# Reading a nanobody interface with pyridoxal kinase, one mutation at a time

The target was pyridoxal kinase, the enzyme that phosphorylates vitamin B6, here from an animal.

Target sequence: MTGRSVSCFQGYAHWKGQVLTADELNVLYEGIKLNNVNHYDYVLTGYTRDTSFLETVVDIVQELKRLNPKLVYVCDPVMGDQGSMYVPENILPVYRDKVVAVADILTPNQFEAELLTGRKISTEKDALEVMDLLHQMGPDMVVLTSTDLISPHGGQFLVALGSQKMVRPDGTTSTQKIRMEMPKVDAVFVGTGDLFAAMLLAWTHHHPKDLKAACEKTVSVLHHVIKRTITYANKMAGPGKRPSPAQLELRMVQSKKDIEYPAIVVEAIVL

Starting nanobody: EVQLVESGGGLVQAGGSLRLSCVASGIDASSLSVAWYRQPPGNERDWVATIQPPFNLYADSVKGRFTVSRDNAKNTLYLQMNSLEPEDTATYYCWDYARDIWGQGTLVTVSS

The predicted pose of the binder on its target:
Amino acid sequence: MTGRSVSCFQGYAHWKGQVLTADELNVLYEGIKLNNVNHYDYVLTGYTRDTSFLETVVDIVQELKRLNPKLVYVCDPVMGDQGSMYVPENILPVYRDKVVAVADILTPNQFEAELLTGRKISTEKDALEVMDLLHQMGPDMVVLTSTDLISPHGGQFLVALGSQKMVRPDGTTSTQKIRMEMPKVDAVFVGTGDLFAAMLLAWTHHHPKDLKAACEKTVSVLHHVIKRTITYANKMAGPGKRPSPAQLELRMVQSKKDIEYPAIVVEAIVL
Amino acid sequence: EVQLVESGGGLVQAGGSLRLSCVASGIDASSLSVAWYRQPPGNERDWVATIQPPFNLYADSVKGRFTVSRDNAKNTLYLQMNSLEPEDTATYYCWDYARDIWGQGTLVTVSS
Repeated sequence: MTGRSVSCFQGYAHWKGQVLTADELNVLYEGIKLNNVNHYDYVLTGYTRDTSFLETVVDIVQELKRLNPKLVYVCDPVMGDQGSMYVPENILPVYRDKVVAVADILTPNQFEAELLTGRKISTEKDALEVMDLLHQMGPDMVVLTSTDLISPHGGQFLVALGSQKMVRPDGTTSTQKIRMEMPKVDAVFVGTGDLFAAMLLAWTHHHPKDLKAACEKTVSVLHHVIKRTITYANKMAGPGKRPSPAQLELRMVQSKKDIEYPAIVVEAIVL
Repeated sequence: EVQLVESGGGLVQAGGSLRLSCVASGIDASSLSVAWYRQPPGNERDWVATIQPPFNLYADSVKGRFTVSRDNAKNTLYLQMNSLEPEDTATYYCWDYARDIWGQGTLVTVSS
């Protein structure tokens, strides 16, 4: 969660871009080149401390959507976690008032969803209603990537939620809400939010009307990468020692097959 | 130091109206991220509304009856409450949710 990727967003006009890791940025950049330098199907944004950058992103997304109405903007509204902001406070109004309105897919954690809506989440009902408020603000697809909700399987599981707003065959709108549960890991990883957003983009491309399937694959990829990373990190740190941040760097290159063909290990529950 | 002070509460009959004010000091109201909450007697604080232009966000229980607004010239945030019901009886708070700063609250009592 360092600021290493923030400067890469500055001045962007023609990329699909989120800065993830160096390797992931190179893959996305090469994808832009291979597909067409003047054609953008996706925009992905994440961490930034710069309000002018975010306002520029809004202008770019609006222009790109005029040129390509099928463009999909995936926004990870990175602002903080567990009651603490790690970006300047003036970032919040820009996300809340401008960025979310042009997003198609939004991936906040619980704290970020609370900041965007001004509504605290204490129960699952609160979380479902907050996702509906976020739909009102813009995006048709919302994923709460982590919550403080208690899993029926116990406190060692992380609860995540998703909501997709869709048009029924009769022209009315509906939402499908899902709940996912993942084992908590006692470690801090850099780039899991970026990996989540990138994978969600890829799997929603393949499953545009099936958030359940897209999320199951996204979370399963994340699980496999984290498991490989912590296994490696613990081996390198040795028995009884906590791994260093360097040892906890995500093992993404080593996980290529799990990313491309994830064994499904998380089943989402339709709510 | 940022401070929020609510006022405008009082006793009103069902069907009536009140306008609550939240006066900010130590910061411009235009820079605040503000939600209104209420705490009914003996209960937890409940979310009422969030100022988020152009449409703002409202709890289902107040949608259509309450509106929020901001007057930057007076450095004040408002909660306009119409068609009040006895269930609206509560202490009302404004909350700067970016800075986690609460006002002291103003009591609204709706009599039947």

Residues are numbered sequentially along each chain, not by an antibody scheme. All structures were modelled, and every binding outcome is a prediction drawn from those models, not a measurement.

The starting nanobody sat across several target helices and an adjoining loop. Its framework residues Tyr37 and Trp47, with Ala35 of CDR1 and Trp95 of CDR3, met the target's Gly118–Lys120 loop. In CDR2, Thr50, Gln52 and Leu57 covered a patch formed by target Thr117, Leu133 and Met137. The binder's Ser33, Gln52 and Tyr97 hydrogen-bonded to target Arg96, and its Arg99 formed a salt bridge with target Glu89.

Each mutant was compared with the parent, meaning the best design up to that point.

## 1. p.Gln52Leu

Predicted binding was unchanged by p.Gln52Leu in CDR2, so the parent stayed. Glutamine had hydrogen-bonded to the backbone of target Arg96 while resting against Arg96 and Met137. Leucine kept the packing without the bond, and binder Leu57 lost touch with Met137. The hydrogen bond thus seemed dispensable.

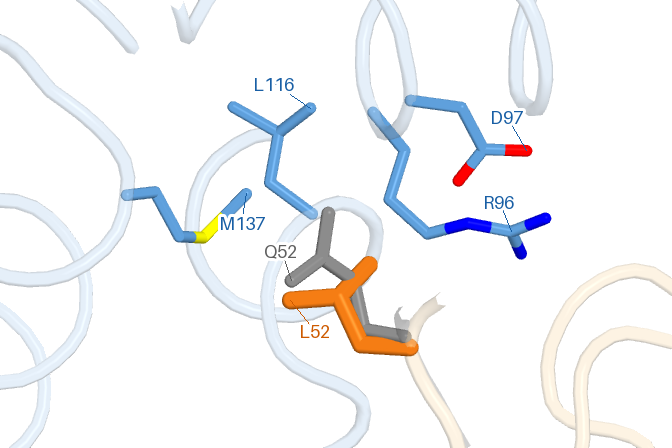
The p.Gln52Leu site, with the old side chain in gray, the new one in orange, and target Arg96, Asp97, Leu116 and Met137 in blue. The close-ups each come from a single predicted structure, whose polar contacts are dashed; only those that persist from model to model count as bonds in the text.

## 2. p.Leu57Met

With p.Leu57Met, also in CDR2, predicted binding was greatly reduced, and the mutation was dropped. Leucine had nestled against target Thr117, Leu133 and Met137, whereas the mutant could not be placed reliably. Methionine is also hydrophobic, but its longer, flexible chain may have fitted this patch poorly.

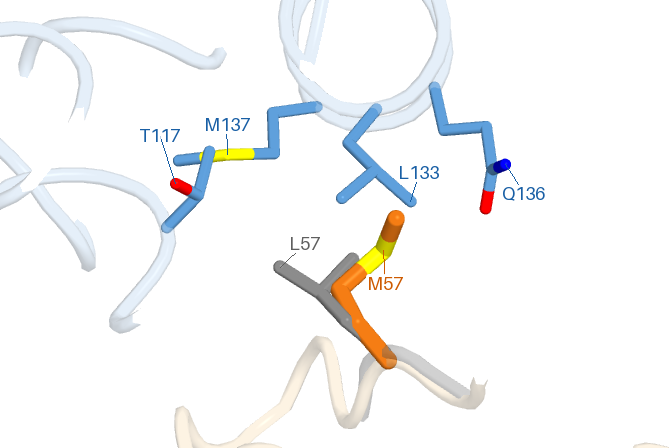
The p.Leu57Met mutant laid onto the parent's pose, beside target Thr117, Leu133, Gln136 and Met137.

## 3. p.Ser33Gly

The CDR1 mutation p.Ser33Gly sharply reduced predicted binding and was discarded. Serine had hydrogen-bonded to target Arg96, and with glycine the model found no dependable binding arrangement. Losing the hydroxyl, and perhaps loosening the backbone, could account for this.

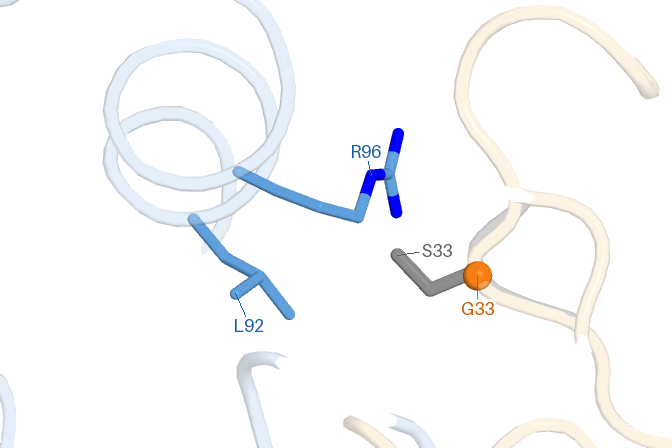
The p.Ser33Gly site with target Leu92 and Arg96.

## 4. p.Phe55Leu

Predicted binding was improved by p.Phe55Leu in CDR2, and this mutant became the parent. Neither phenylalanine nor leucine touched the target consistently, so the contacts did not explain the gain. An effect on the loop's own shape was possible but not shown.

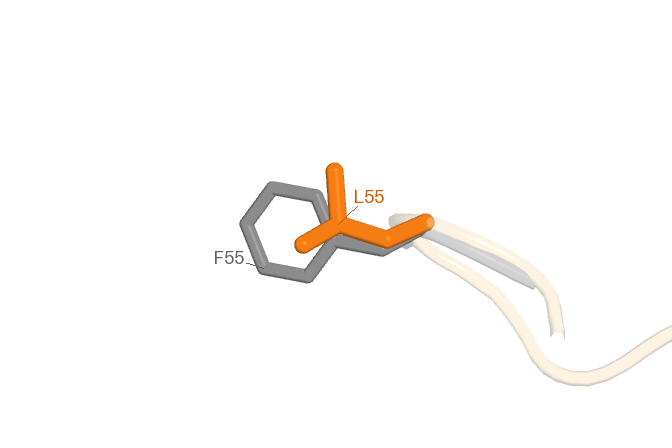
The p.Phe55Leu site, with no target residue near enough to draw.

## 5. p.Ser31Asp

Introducing p.Ser31Asp into CDR1 greatly reduced predicted binding, and the parent was retained. Neither serine nor aspartate had a lasting contact with the target. The added negative charge might have acted indirectly, but the contacts offered no explanation.

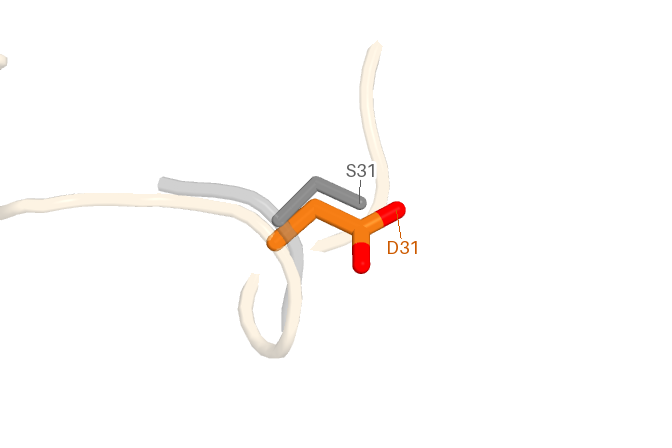
The p.Ser31Asp site, with no target residue within drawing range.

## 6. p.Leu57Lys

Predicted binding was heavily reduced with p.Leu57Lys, which was not kept. Leucine's contacts with target Thr117, Leu133 and Met137 gave way to an uncertain placement of the whole binder. Like methionine, lysine is long and unbranched, and it also brought a charge that probably did not suit this largely nonpolar patch.

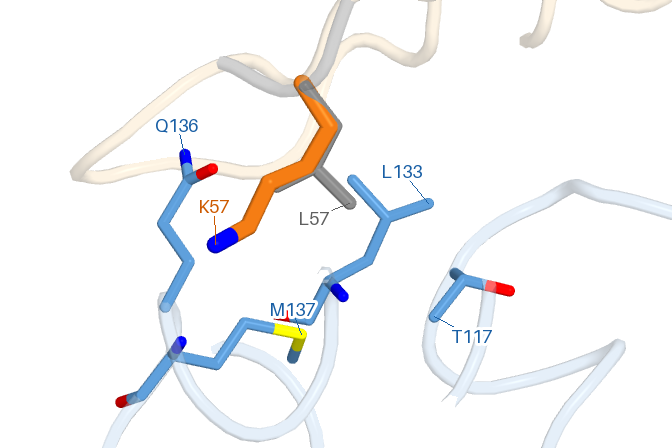
The p.Leu57Lys mutant superimposed on the parent's pose, beside target Thr117, Leu133, Gln136 and Met137.

## 7. p.Arg99Gln

In CDR3, p.Arg99Gln left predicted binding much reduced and was set aside. Glutamine still touched target Glu89 but, being neutral, could not reproduce arginine's salt bridge. The charge pairing apparently mattered more than contact alone.

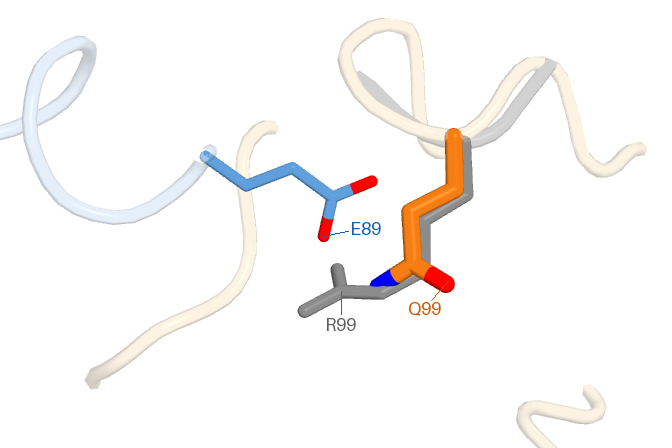
The p.Arg99Gln site with target Glu89.

## 8. p.Gln52Asp

The p.Gln52Asp mutant showed greatly reduced predicted binding and was not pursued. Glutamine had lain against target Arg96 and Met137 and bonded to the Arg96 backbone, while aspartate gave no trustworthy model of the complex. Since leucine had been tolerated, the likelier problem was a short, charged side chain in a spot that favored neutral packing.

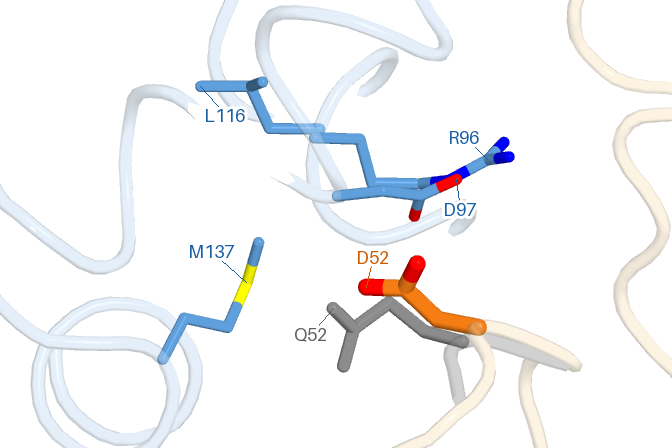
The p.Gln52Asp mutant laid onto the parent's pose, beside target Arg96, Asp97, Leu116 and Met137.

## 9. p.Pro53Asp

With p.Pro53Asp in CDR2, predicted binding was improved, and the mutation joined p.Phe55Leu in the parent. Proline had made no regular target contact. Aspartate touched target Asp97, although such like charges would normally repel. Meanwhile, binder Gln52 switched its hydrogen bond from the backbone of target Arg96 to that of Leu116. Removing the rigid proline may have let the loop settle better, but the cause remained uncertain.

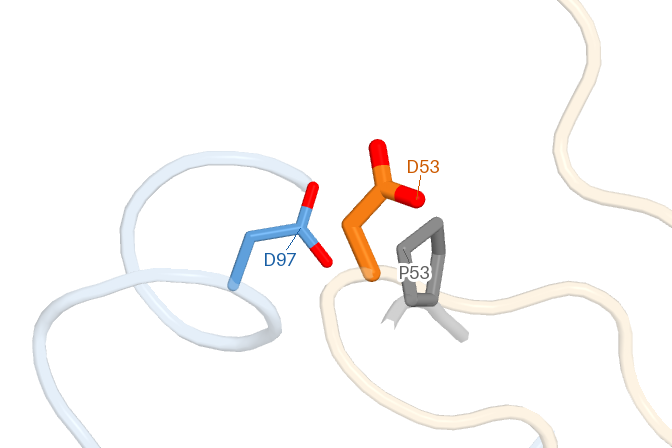
The p.Pro53Asp site with target Asp97.

## 10. p.Leu57Ile

The mutation p.Leu57Ile reduced predicted binding steeply, so leucine stayed. Isoleucine, which branches closer to the backbone, kept contact with target Thr117 and Leu133 but missed Met137. That loss alone was an incomplete explanation, since the p.Gln52Leu mutant had tolerated it. Together, the methionine, lysine and isoleucine results suggested a need for leucine's particular shape.

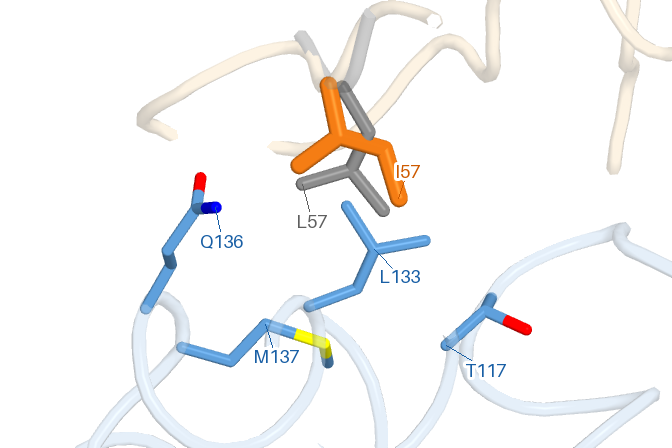
The p.Leu57Ile site with target Thr117, Leu133, Gln136 and Met137.

## 11. p.Ser33Arg

Predicted binding was greatly reduced by p.Ser33Arg, and the parent stood. Where serine had hydrogen-bonded to target Arg96, arginine left the complex without a reliable arrangement. A bulky positive group probably crowded and repelled Arg96. Taken with the glycine result, this pointed to a small hydrogen-bonding side chain here.

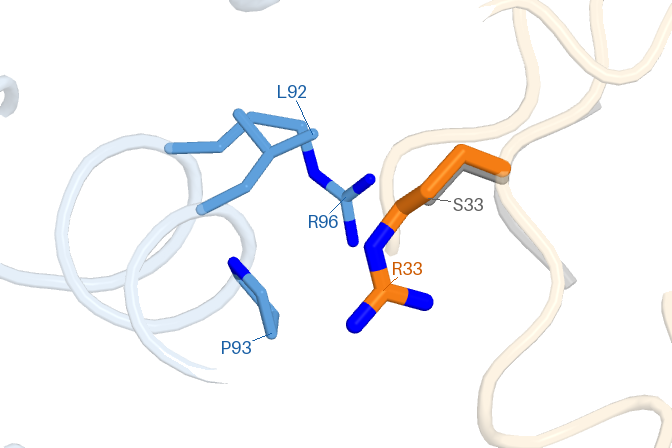
The p.Ser33Arg site with target Leu92, Pro93 and Arg96.

## 12. p.Ala98Leu

The CDR3 mutation p.Ala98Leu improved predicted binding and was carried forward with p.Pro53Asp and p.Phe55Leu. Alanine had only grazed target Glu89, Leu92 and Leu115. Leucine pressed against Met85, Glu89 and Leu92, and the larger nonpolar side chain likely buried surface that alanine had left exposed.

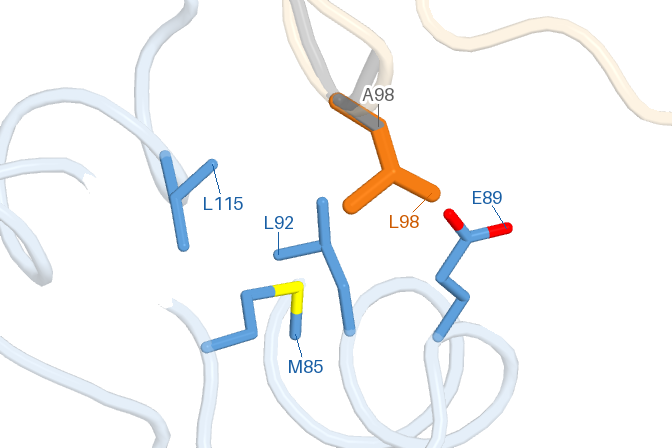
The p.Ala98Leu site with target Met85, Glu89, Leu92 and Leu115.

## 13. p.Tyr97Ser

Next door in CDR3, p.Tyr97Ser greatly reduced predicted binding and was rejected. Tyrosine had hydrogen-bonded to target Arg96 and lain against Leu115 and Gly118. Serine lost the bond and only brushed the latter residues, presumably being too short. Binder Asp53 also lost contact with target Asp97, and a new salt bridge from binder Asp100 to target Lys120 did not compensate.

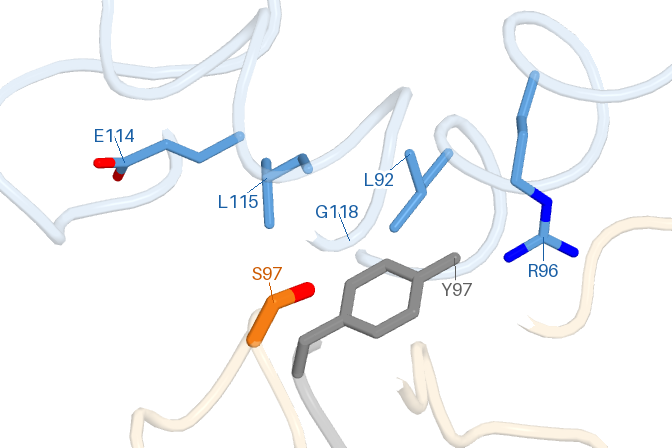
The p.Tyr97Ser site with target Leu92, Arg96, Glu114, Leu115 and Gly118.

## 14. p.Trp95Tyr

Predicted binding was essentially unchanged with p.Trp95Tyr in CDR3, so tryptophan remained. Both rings rested against target Lys120. Tyrosine added a hydrogen bond to it, and binder Tyr37 regained one to the backbone of target Gly118. These brought no net gain, perhaps because polar groups give up bonds to water when they pair.

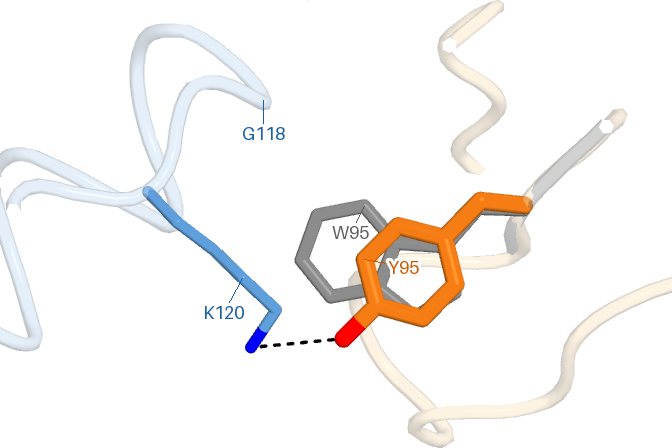
The p.Trp95Tyr site with target Gly118 and Lys120.

## 15. p.Tyr97Phe

The p.Tyr97Phe mutant had reduced predicted binding and did not replace the parent. Phenylalanine preserved the packing against target Leu115 and Gly118 but lacked the hydroxyl that bonded to Arg96. Binder Asp53 again lost touch with target Asp97. The penalty was milder than with serine, suggesting that both ring and hydroxyl contributed.

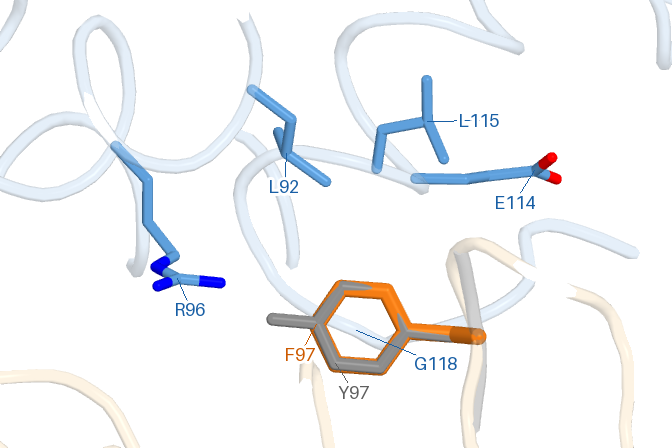
The p.Tyr97Phe site with target Leu92, Arg96, Glu114, Leu115 and Gly118.

## 16. p.Gln52Met

Predicted binding stayed about the same with p.Gln52Met, and glutamine was retained. Methionine kept the contacts with target Arg96 and Met137 while giving up the hydrogen bond to the Leu116 backbone. As with leucine, a neutral side chain of similar bulk appeared sufficient.

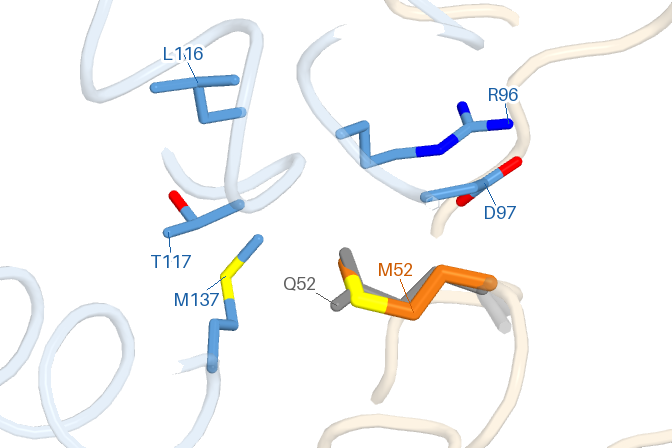
The p.Gln52Met site with target Arg96, Asp97, Leu116, Thr117 and Met137.

## The resulting design

The best design overall carried p.Pro53Asp, p.Phe55Leu and p.Ala98Leu. Its predicted binding was greatly improved over the start, and its interface was modelled with confidence.

Final nanobody: EVQLVESGGGLVQAGGSLRLSCVASGIDASSLSVAWYRQPPGNERDWVATIQDPLNLYADSVKGRFTVSRDNAKNTLYLQMNSLEPEDTATYYCWDYLRDIWGQGTLVTVSS

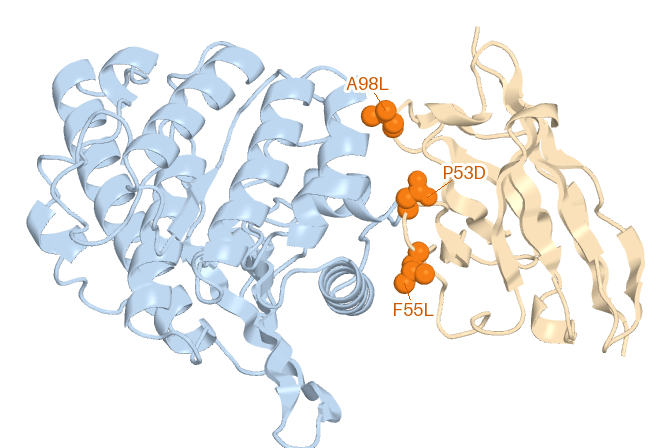
The whole final complex, with the target in pale blue, the binder in pale orange, and side chains that differ from the start as orange spheres.

## What this target wants from a binder

The predictions favored keeping the binder's Ser33 and Tyr97 as hydrogen-bond partners for target Arg96, with the tyrosine ring against Leu115 and Gly118. They also favored leucine at binder position 57 for the Thr117–Leu133–Met137 patch, arginine at 99 opposite target Glu89, and leucine over alanine at 98 beside target Met85 and Leu92.

Binder position 52 accepted glutamine, leucine or methionine, and position 95 took tryptophan or tyrosine against target Lys120. Asp53 and Leu55 were preferred for reasons the contacts did not settle. The binder's Ala35, Tyr37, Trp47 and Thr50 met the target's Thr117–Lys120 stretch but were never varied.

The predictions argued against aspartate at binder positions 31 and 52, glycine or arginine at 33, removing the charge at 99, and losing the ring or hydroxyl at 97. At 57, they disfavored lysine and even the conservative substitutes methionine and isoleucine.